# Tuning a nanobody against a cold shock domain

The target is a cold shock domain-containing protein from Gammaproteobacteria, a member of a family known for binding single-stranded nucleic acids. The site is a face of beta strands with exposed aromatic side chains, bordered by lysines and an arginine.

Target sequence: MLTAVLLTSTTSAPADDEDEDEETAEYDSDDFEEGTVKWFNTKKGYGFITRDQGDDIFVHFRNIKGQGRRSLNDGQKVTYVVIEGDKGLQADHVSPLG

Starting nanobody (VHH): EVQLVESGGGLVQPGGSLTLSCAASGFTSRIIEYAWYRQAPGKKRELVAGVDFFGDTSYMDSVKGRFTISRDNAKNSVYLQMNSLRAEDTAVYYCAAEEISPDRGITDYWGQGTLVTVSS

A model of the two together, with the target as the first chain:
């Protein structure tokens, strides 16, 4: 079993209420999809979203809108765009839906 | 199935260098992290070095500045360059990989190990 300390971006998150660059998707509204968080591992900082079309797509905390160490809850409804990352498709501009 | 095959171990004199290699095959999802562990006789297995999805690296204190982990995505391989070797580096070195899957979550895989002996 790996001792998962290498990816533990555990913690020391400052307050996430900072009002920064929160707007302005460079994407059209038509580029956004809706989906449901399948699971998200807060310690590791990544997980998967099930797209409404049924596929699963990778999400890393750096691609969740906000500041600091962002996370998602299992079963949470989200909006996002799909981008081509170095290692395949991933979600970006991930935000809670409603 | 995922297989990890280590190579590059051997006998080396103190102050010498070795490069360990680990080739990964058979994965069906994303490998999010590679790591090297080692285990000396009578000791617990310890994490030596790791490299994550973004290429960020981490090292145990006693190997910092002497060992370098790297990954080659085109070859699905991870390497450990070991310089300035010491007798205390003698151990079996294991490659490990962490695969992430939407259905299975996070799964760890281990290689068989390769022996490094540092001796005069």
């Amino acid at each position: 079993m790996l001792t998962a300390v290498l990816l533990t971006s555990t913690t020391s998150a400052p307050a996430d209420d900072e009002d920064e660059d929160e707007e302005t998707a460079e994407y059209d509204s038509d580029d956004f999809e809706e989906g449901t968080v399948k699971w998200f591992n807060t310690k590791k900082g990544y997980g998967f979203i099930t797209r409404d079309q049924g596929d699963d797509i990778f999400v890393h905390f750096r691609n969740i809108k906000g500041q600091g160490r962002r996370s998602l809850n299992d079963g949470q409804k989200v909006t996002y765009v799909v981008i081509e990352g170095d290692k395949g498709l991933q979600a970006d501009h991930v935000s809670p839906l409603g | 199935e995922v297989q990890l095959v280590e190579s590059g171990g051997g006998l080396v004199q103190p102050g010498g260098s070795l490069t360990l290699s680990c080739a990964a095959s058979g994965f069906t999802s994303r490998i999010i992290e590679y790591a090297w562990y080692r285990q000396a006789p009578g000791k617990k297995r310890e994490l030596v070095a790791g490299v994550d999805f973004f290429g960020d690296t981490s090292y145990m204190d006693s190997v910092k500045g002497r060992f370098t982990i790297s990954r080659d995505n085109a070859k699905n391989s991870v390497y450990l360059q070991m310089n300035s070797l010491r007798a205390e580096d003698t151990a079996v070195y294991y490659c490990a990989a962490e695969e992430i899957s939407p259905d299975r979550g996070i799964t760890d895989y281990w290689g068989q190990g390769t022996l490094v002996t540092v001796s005069s």

Numbering runs sequentially along each chain, with no antibody scheme. All structures and binding effects here are model predictions, not experimental findings.

At the start, the binder's three CDR loops cover target W39, Y46, F48, F58 and H60, while loop and framework residues also meet the target's N-terminal segment around L2 and L6. Each variant edits the incumbent, the best binder so far.

## CDR3 and the target's N-terminal segment

The first variant combines E33M in CDR1 with I100L in CDR3. Binder E33 rests against target L6, and I100 against target Y46, F48 and F58. Carrying these edits, the binder is predicted to bind less well than the incumbent, which stays. No reliable pose emerges, so contacts cannot explain the loss.

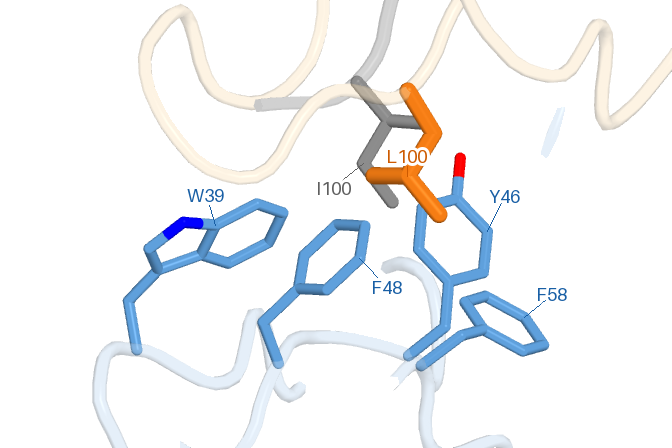
I100L beside target W39, Y46, F48 and F58, with the old side chain gray, the new one orange and target residues blue. Here and below, any dashes link polar atoms that lie close in one sampled model; some don't hold up in repeat predictions, and the text doesn't count them.

Next come S58M in CDR2 and P102D in CDR3. The serine touches target L6; the proline lies against target F48 and D56 and makes a backbone hydrogen bond to W39. For predicted binding, the pair is very harmful and is dropped. The pose is uncertain, but an aspartate could plausibly be repelled by target D56.

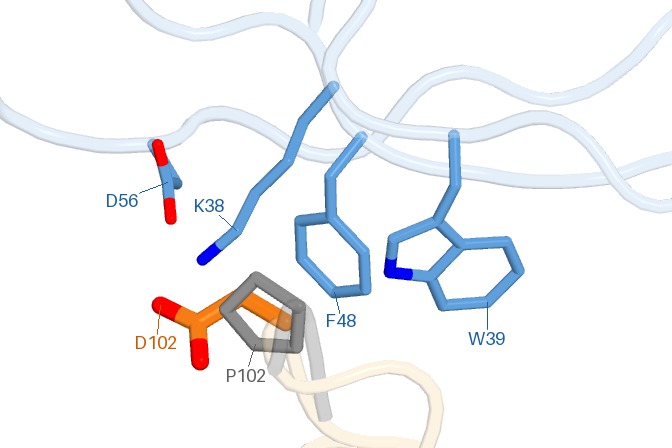
P102D with target K38, W39, F48 and D56.

A96V and D108E enlarge two CDR3 residues that both contact target L2. Think of them as neutral for modelled binding, so the incumbent stays. E108 keeps the contact while V96 only grazes it, suggesting that extra bulk buys little here.

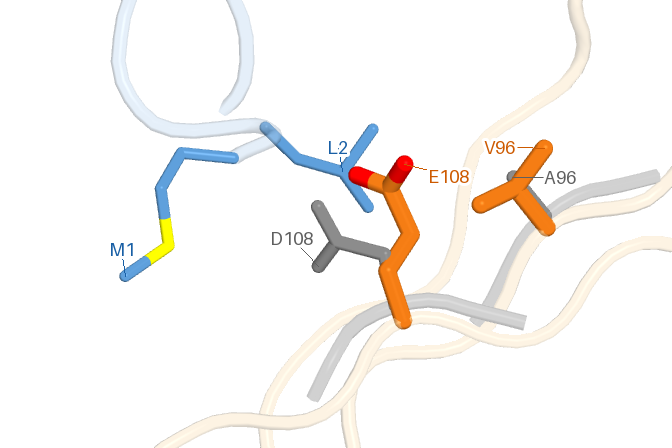
D108E and A96V near target M1 and L2.

G50T alters a CDR2 glycine that brushes target L6, and S101I a CDR3 serine that brushes target W39 and F48. With both, the binder is predicted to be impaired, and neither is kept. Crowding is possible, but there is no dependable pose to check.

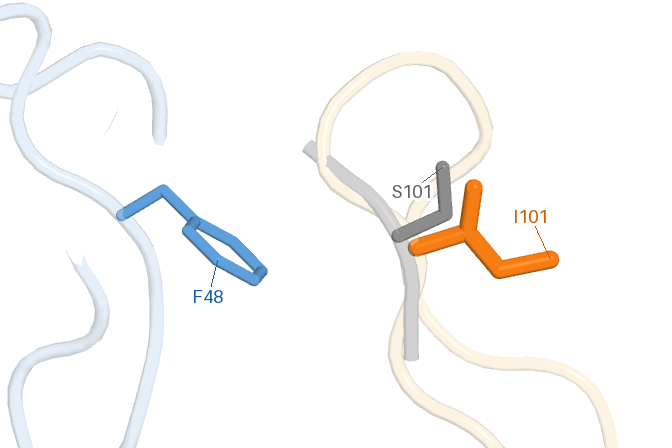
S101I beside target F48.

E33D shortens the acid beside target L6, while D108E lengthens the one beside target L2. For computed binding, the pair is inconsequential and is left behind. The pose shifts: D33 grazes target Y46, E108 has no stable partner, and binder Y37 and E98 leave target L2. Those N-terminal contacts may be worth little.

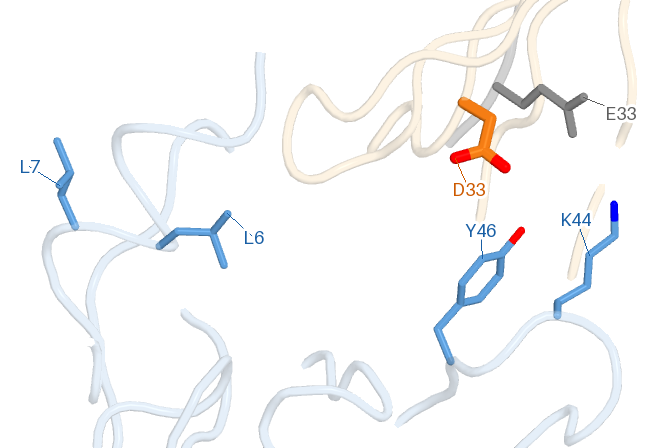
E33D with target L6, L7, K44 and Y46.

## CDR1 and CDR2 around target F58, H60 and K87

A35Y replaces a CDR1 alanine that skims target L2 and L6, and F54N removes a CDR2 ring lying against target H60 and R62. Think of this as a predicted draw, which the incumbent survives. In a shifted pose, Y35 skims target K44 and N54 skims H60. Binder F53 now meets H60, perhaps compensating for the missing ring.

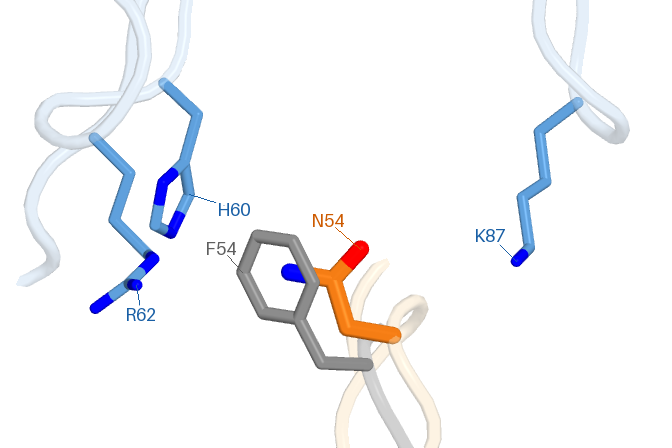
F54N with target H60, R62 and K87.

G50L and F54D revisit the glycine near target L6 and the ring on target H60 and R62. Carrying them, the binder is essentially unchanged in predicted binding, and they are not adopted. L50 finds no lasting contact, D54 forms a salt bridge with target R62, and binder F53 again picks up H60. Position 54 apparently need not be aromatic.

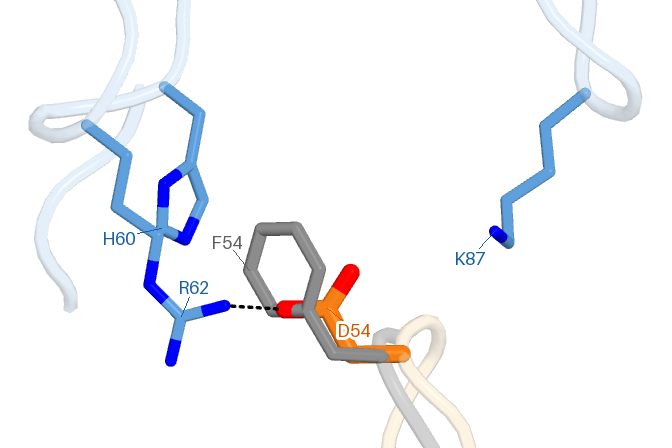
F54D with target H60, R62 and K87.

I31R changes a CDR1 residue with no stable target contact, and F54M swaps that same ring for a flexible chain. For predicted binding, the pair is highly beneficial, and this variant becomes the incumbent. The pose shifts, with R31 lying against target F58 and K87 and M54 retaining H60. Binder R30 gives up target F58 and L89, while E33 and F53 replace I32 at target Y46. Arginine's flat, charged tip suits aromatic rings and may explain the gain, though neither edit is tested alone.

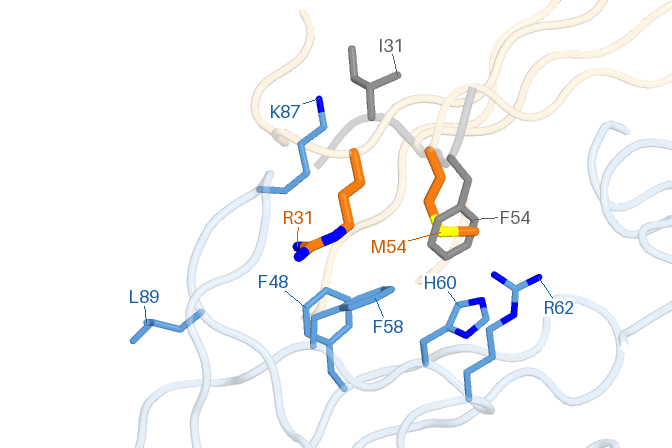
I31R and F54M among target F58, H60, R62, K87 and L89.

R31A trims the arginine on target F58 and K87, and D108S changes an acid that now has no steady partner. Think of the pair as a large downgrade to predicted binding; it is discarded. A31 loses hold of the target, and binder R30 loses its hydrogen bond to the target K87 backbone. S108 reaches target L2, seemingly a poor substitute.

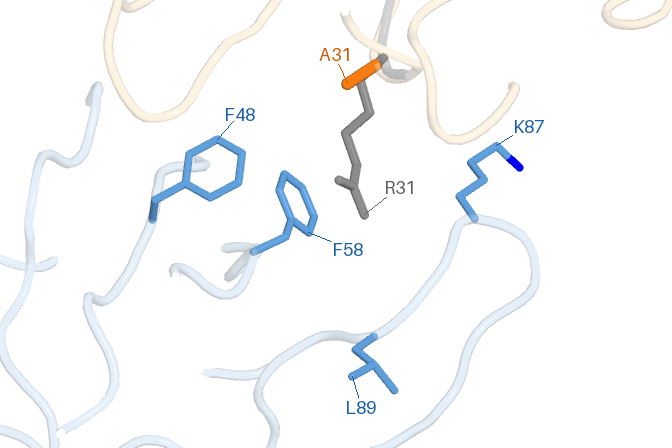
R31A with target F48, F58, K87 and L89.

R30Y replaces the arginine that leans on target K87 and bonds to its backbone, while Y109R edits an unengaged CDR3 residue. So edited, the binder is expected to bind more weakly, and the incumbent holds. Y30 still touches K87 without the hydrogen bond, R109 grazes target L2, and binder I100 leaves target W39. These losses probably outweigh new contacts with target V5 and L6.

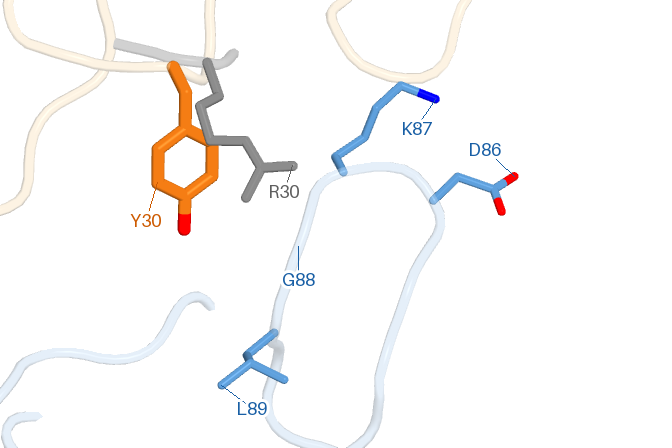
R30Y beside target D86, K87, G88 and L89.

R31T puts a short, branched residue in place of the arginine on target F58 and K87; S58N changes a serine now without a stable contact. For modelled binding, this is very harmful, and both edits are dropped. T31 scarcely reaches F58, N58 stays unengaged, and hydrogen bonds from binder R30 to target K87 and from E33 to target Y46 disappear. As with alanine, losing the arginine is the likely cause.

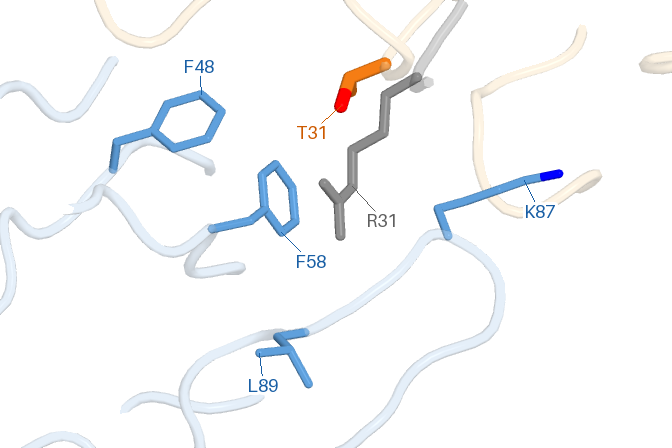
R31T with target F48, F58, K87 and L89.

## CDR3 over target W39 and F48

A96L enlarges an alanine with no steady contact, and S101T adds a methyl to a serine that now makes a backbone hydrogen bond with target W39. Think of them as a predicted upgrade, and both pass into the new incumbent. L96 has no stable target partner, and T101 only brushes target W39 and F48. The contacts do not explain the gain; better support for the loop is one possibility.

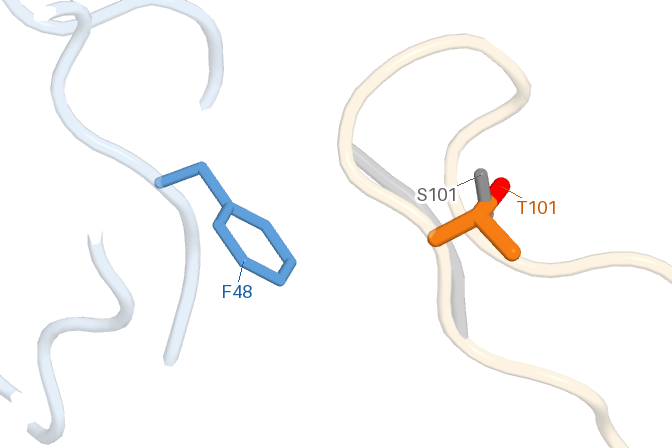
S101T beside target F48.

T101V removes the hydroxyl from that lightly touching threonine, and I106L reshapes a CDR3 residue resting on target N41, K44 and Y46. Carrying both, the binder is severely impaired in predicted binding, so the incumbent remains. V101 makes the same faint contacts, while L106 keeps K44 and Y46 but loses N41. Such modest changes hardly explain the drop, though the hydroxyl or the branching may help shape CDR3.

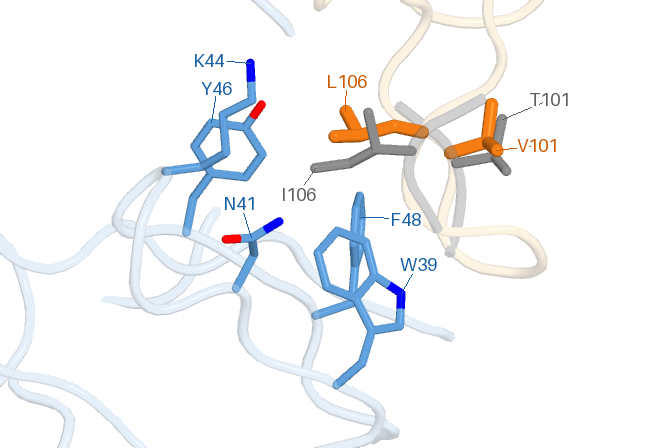
I106L and T101V with target W39, N41, K44, Y46 and F48.

T101I edits the same threonine, and P102Y replaces the proline that engages target W39, F48 and D56. For computed binding, the pair is very damaging and is rejected. No trustworthy pose results. Both variants lacking this proline fare badly, hinting that its rigid ring positions the backbone, although each carries a second edit.

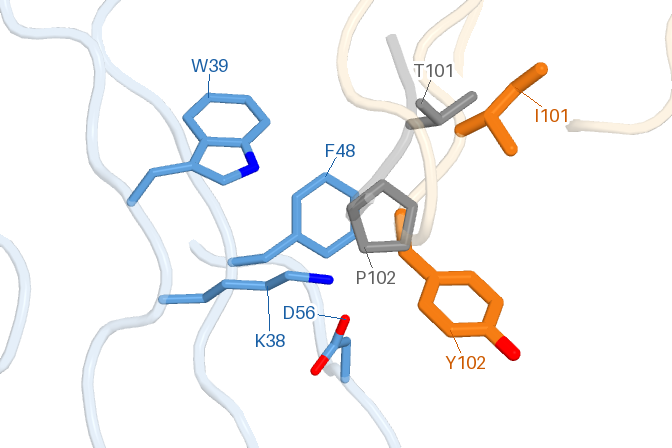
P102Y and T101I with target K38, W39, F48 and D56.

## Around target Y46 and the flanking lysines

R30K keeps a positive charge on the residue touching target K87, and F53V shrinks a CDR2 residue lying on target Y46 and F58. Think of this as an upgrade to expected binding; it becomes the incumbent. Both new residues keep those partners, and binder I100 gains target F48. The smaller valine may let the loops settle more closely onto the aromatic face.

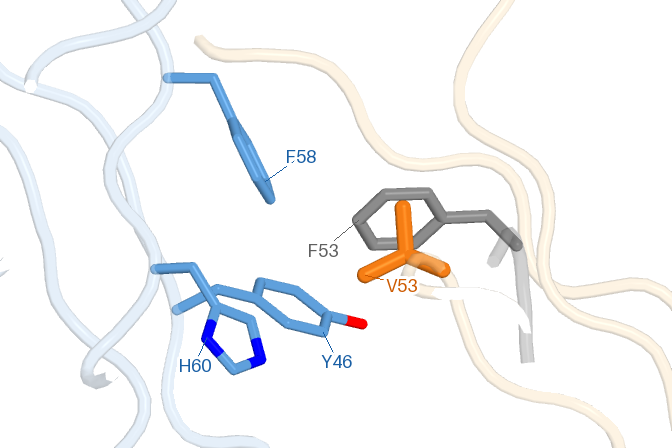
F53V with target Y46, F58 and H60.

K30D reverses the charge beside target K87, and E98W replaces a CDR3 glutamate that forms a salt bridge with target K44. With these edits, predicted binding is impaired, and the incumbent stands. The pose shifts, D30 still touches K87, and W98 merely grazes K44. The lost charge pair is a likely cost, though D30 may contribute.

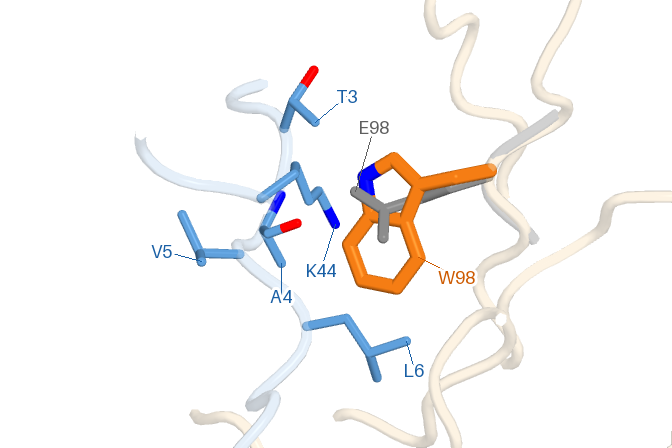
E98W with target T3, A4, V5, L6 and K44, the old binder overlaid on the new pose.

E33I removes a glutamate that pairs with target K44 and hydrogen-bonds to Y46, while I100M changes the isoleucine on target W39, Y46 and F48. For predicted binding, the combination is very harmful and is set aside. In a shifted pose, each new residue holds only Y46, and binder V53 loses that ring. Lost polar bonds and poorer aromatic coverage could both matter.

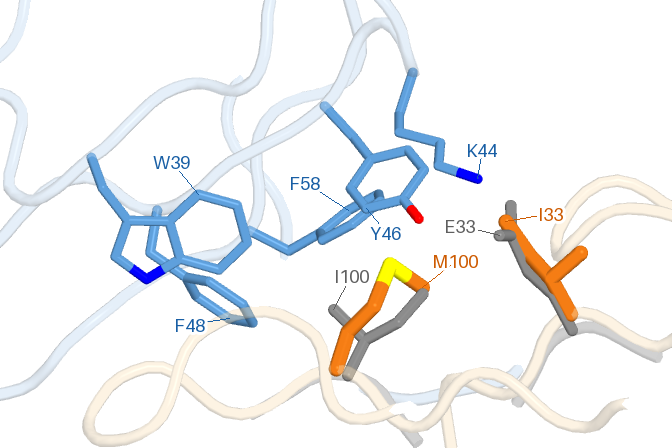
I100M and E33I with target W39, K44, Y46, F48 and F58.

## The whole interface

The best design carries R30K, I31R, F53V, F54M, A96L and S101T. It is predicted to bind far better than the start, with a confidently modelled interface.

Final sequence: EVQLVESGGGLVQPGGSLTLSCAASGFTSKRIEYAWYRQAPGKKRELVAGVDVMGDTSYMDSVKGRFTISRDNAKNSVYLQMNSLRAEDTAVYYCLAEEITPDRGITDYWGQGTLVTVSS

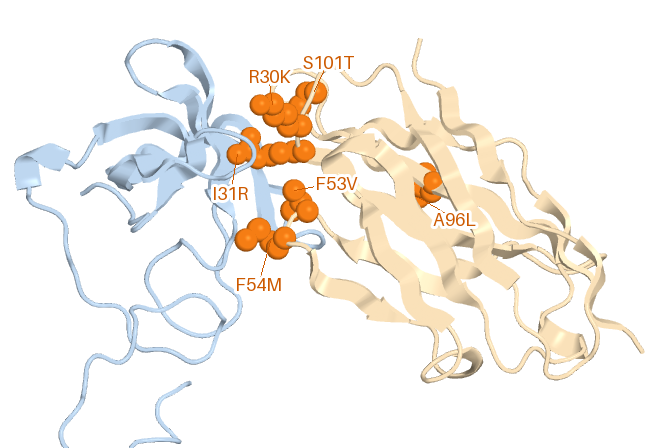
The final complex, with the target pale blue, the binder pale orange and side chains that differ from the start as orange spheres.

The predictions favor covering the target's aromatic face with compact nonpolar side chains: binder I100 on target W39, Y46 and F48, P102 on F48, V53 on Y46 and F58, and I106 on K44 and Y46. They also favor arginine at binder 31, long enough to lie against target F58 and K87 and hydrogen-bond to the L89 backbone. Acids suit the basic rim, where binder E33 and E98 pair with target K44, and binder D56 with target R62.

Binder position 54 appears tolerant, lysine serves at 30, and serine or threonine is preferred at 101. Because the edits come in pairs, these individual preferences remain inferences. The predictions argue against shortening R31, replacing I100 or P102, making position 101 purely hydrophobic, or trading the acids at 33 and 98 for nonpolar residues, and they show little reward for pursuing the target's N-terminal segment.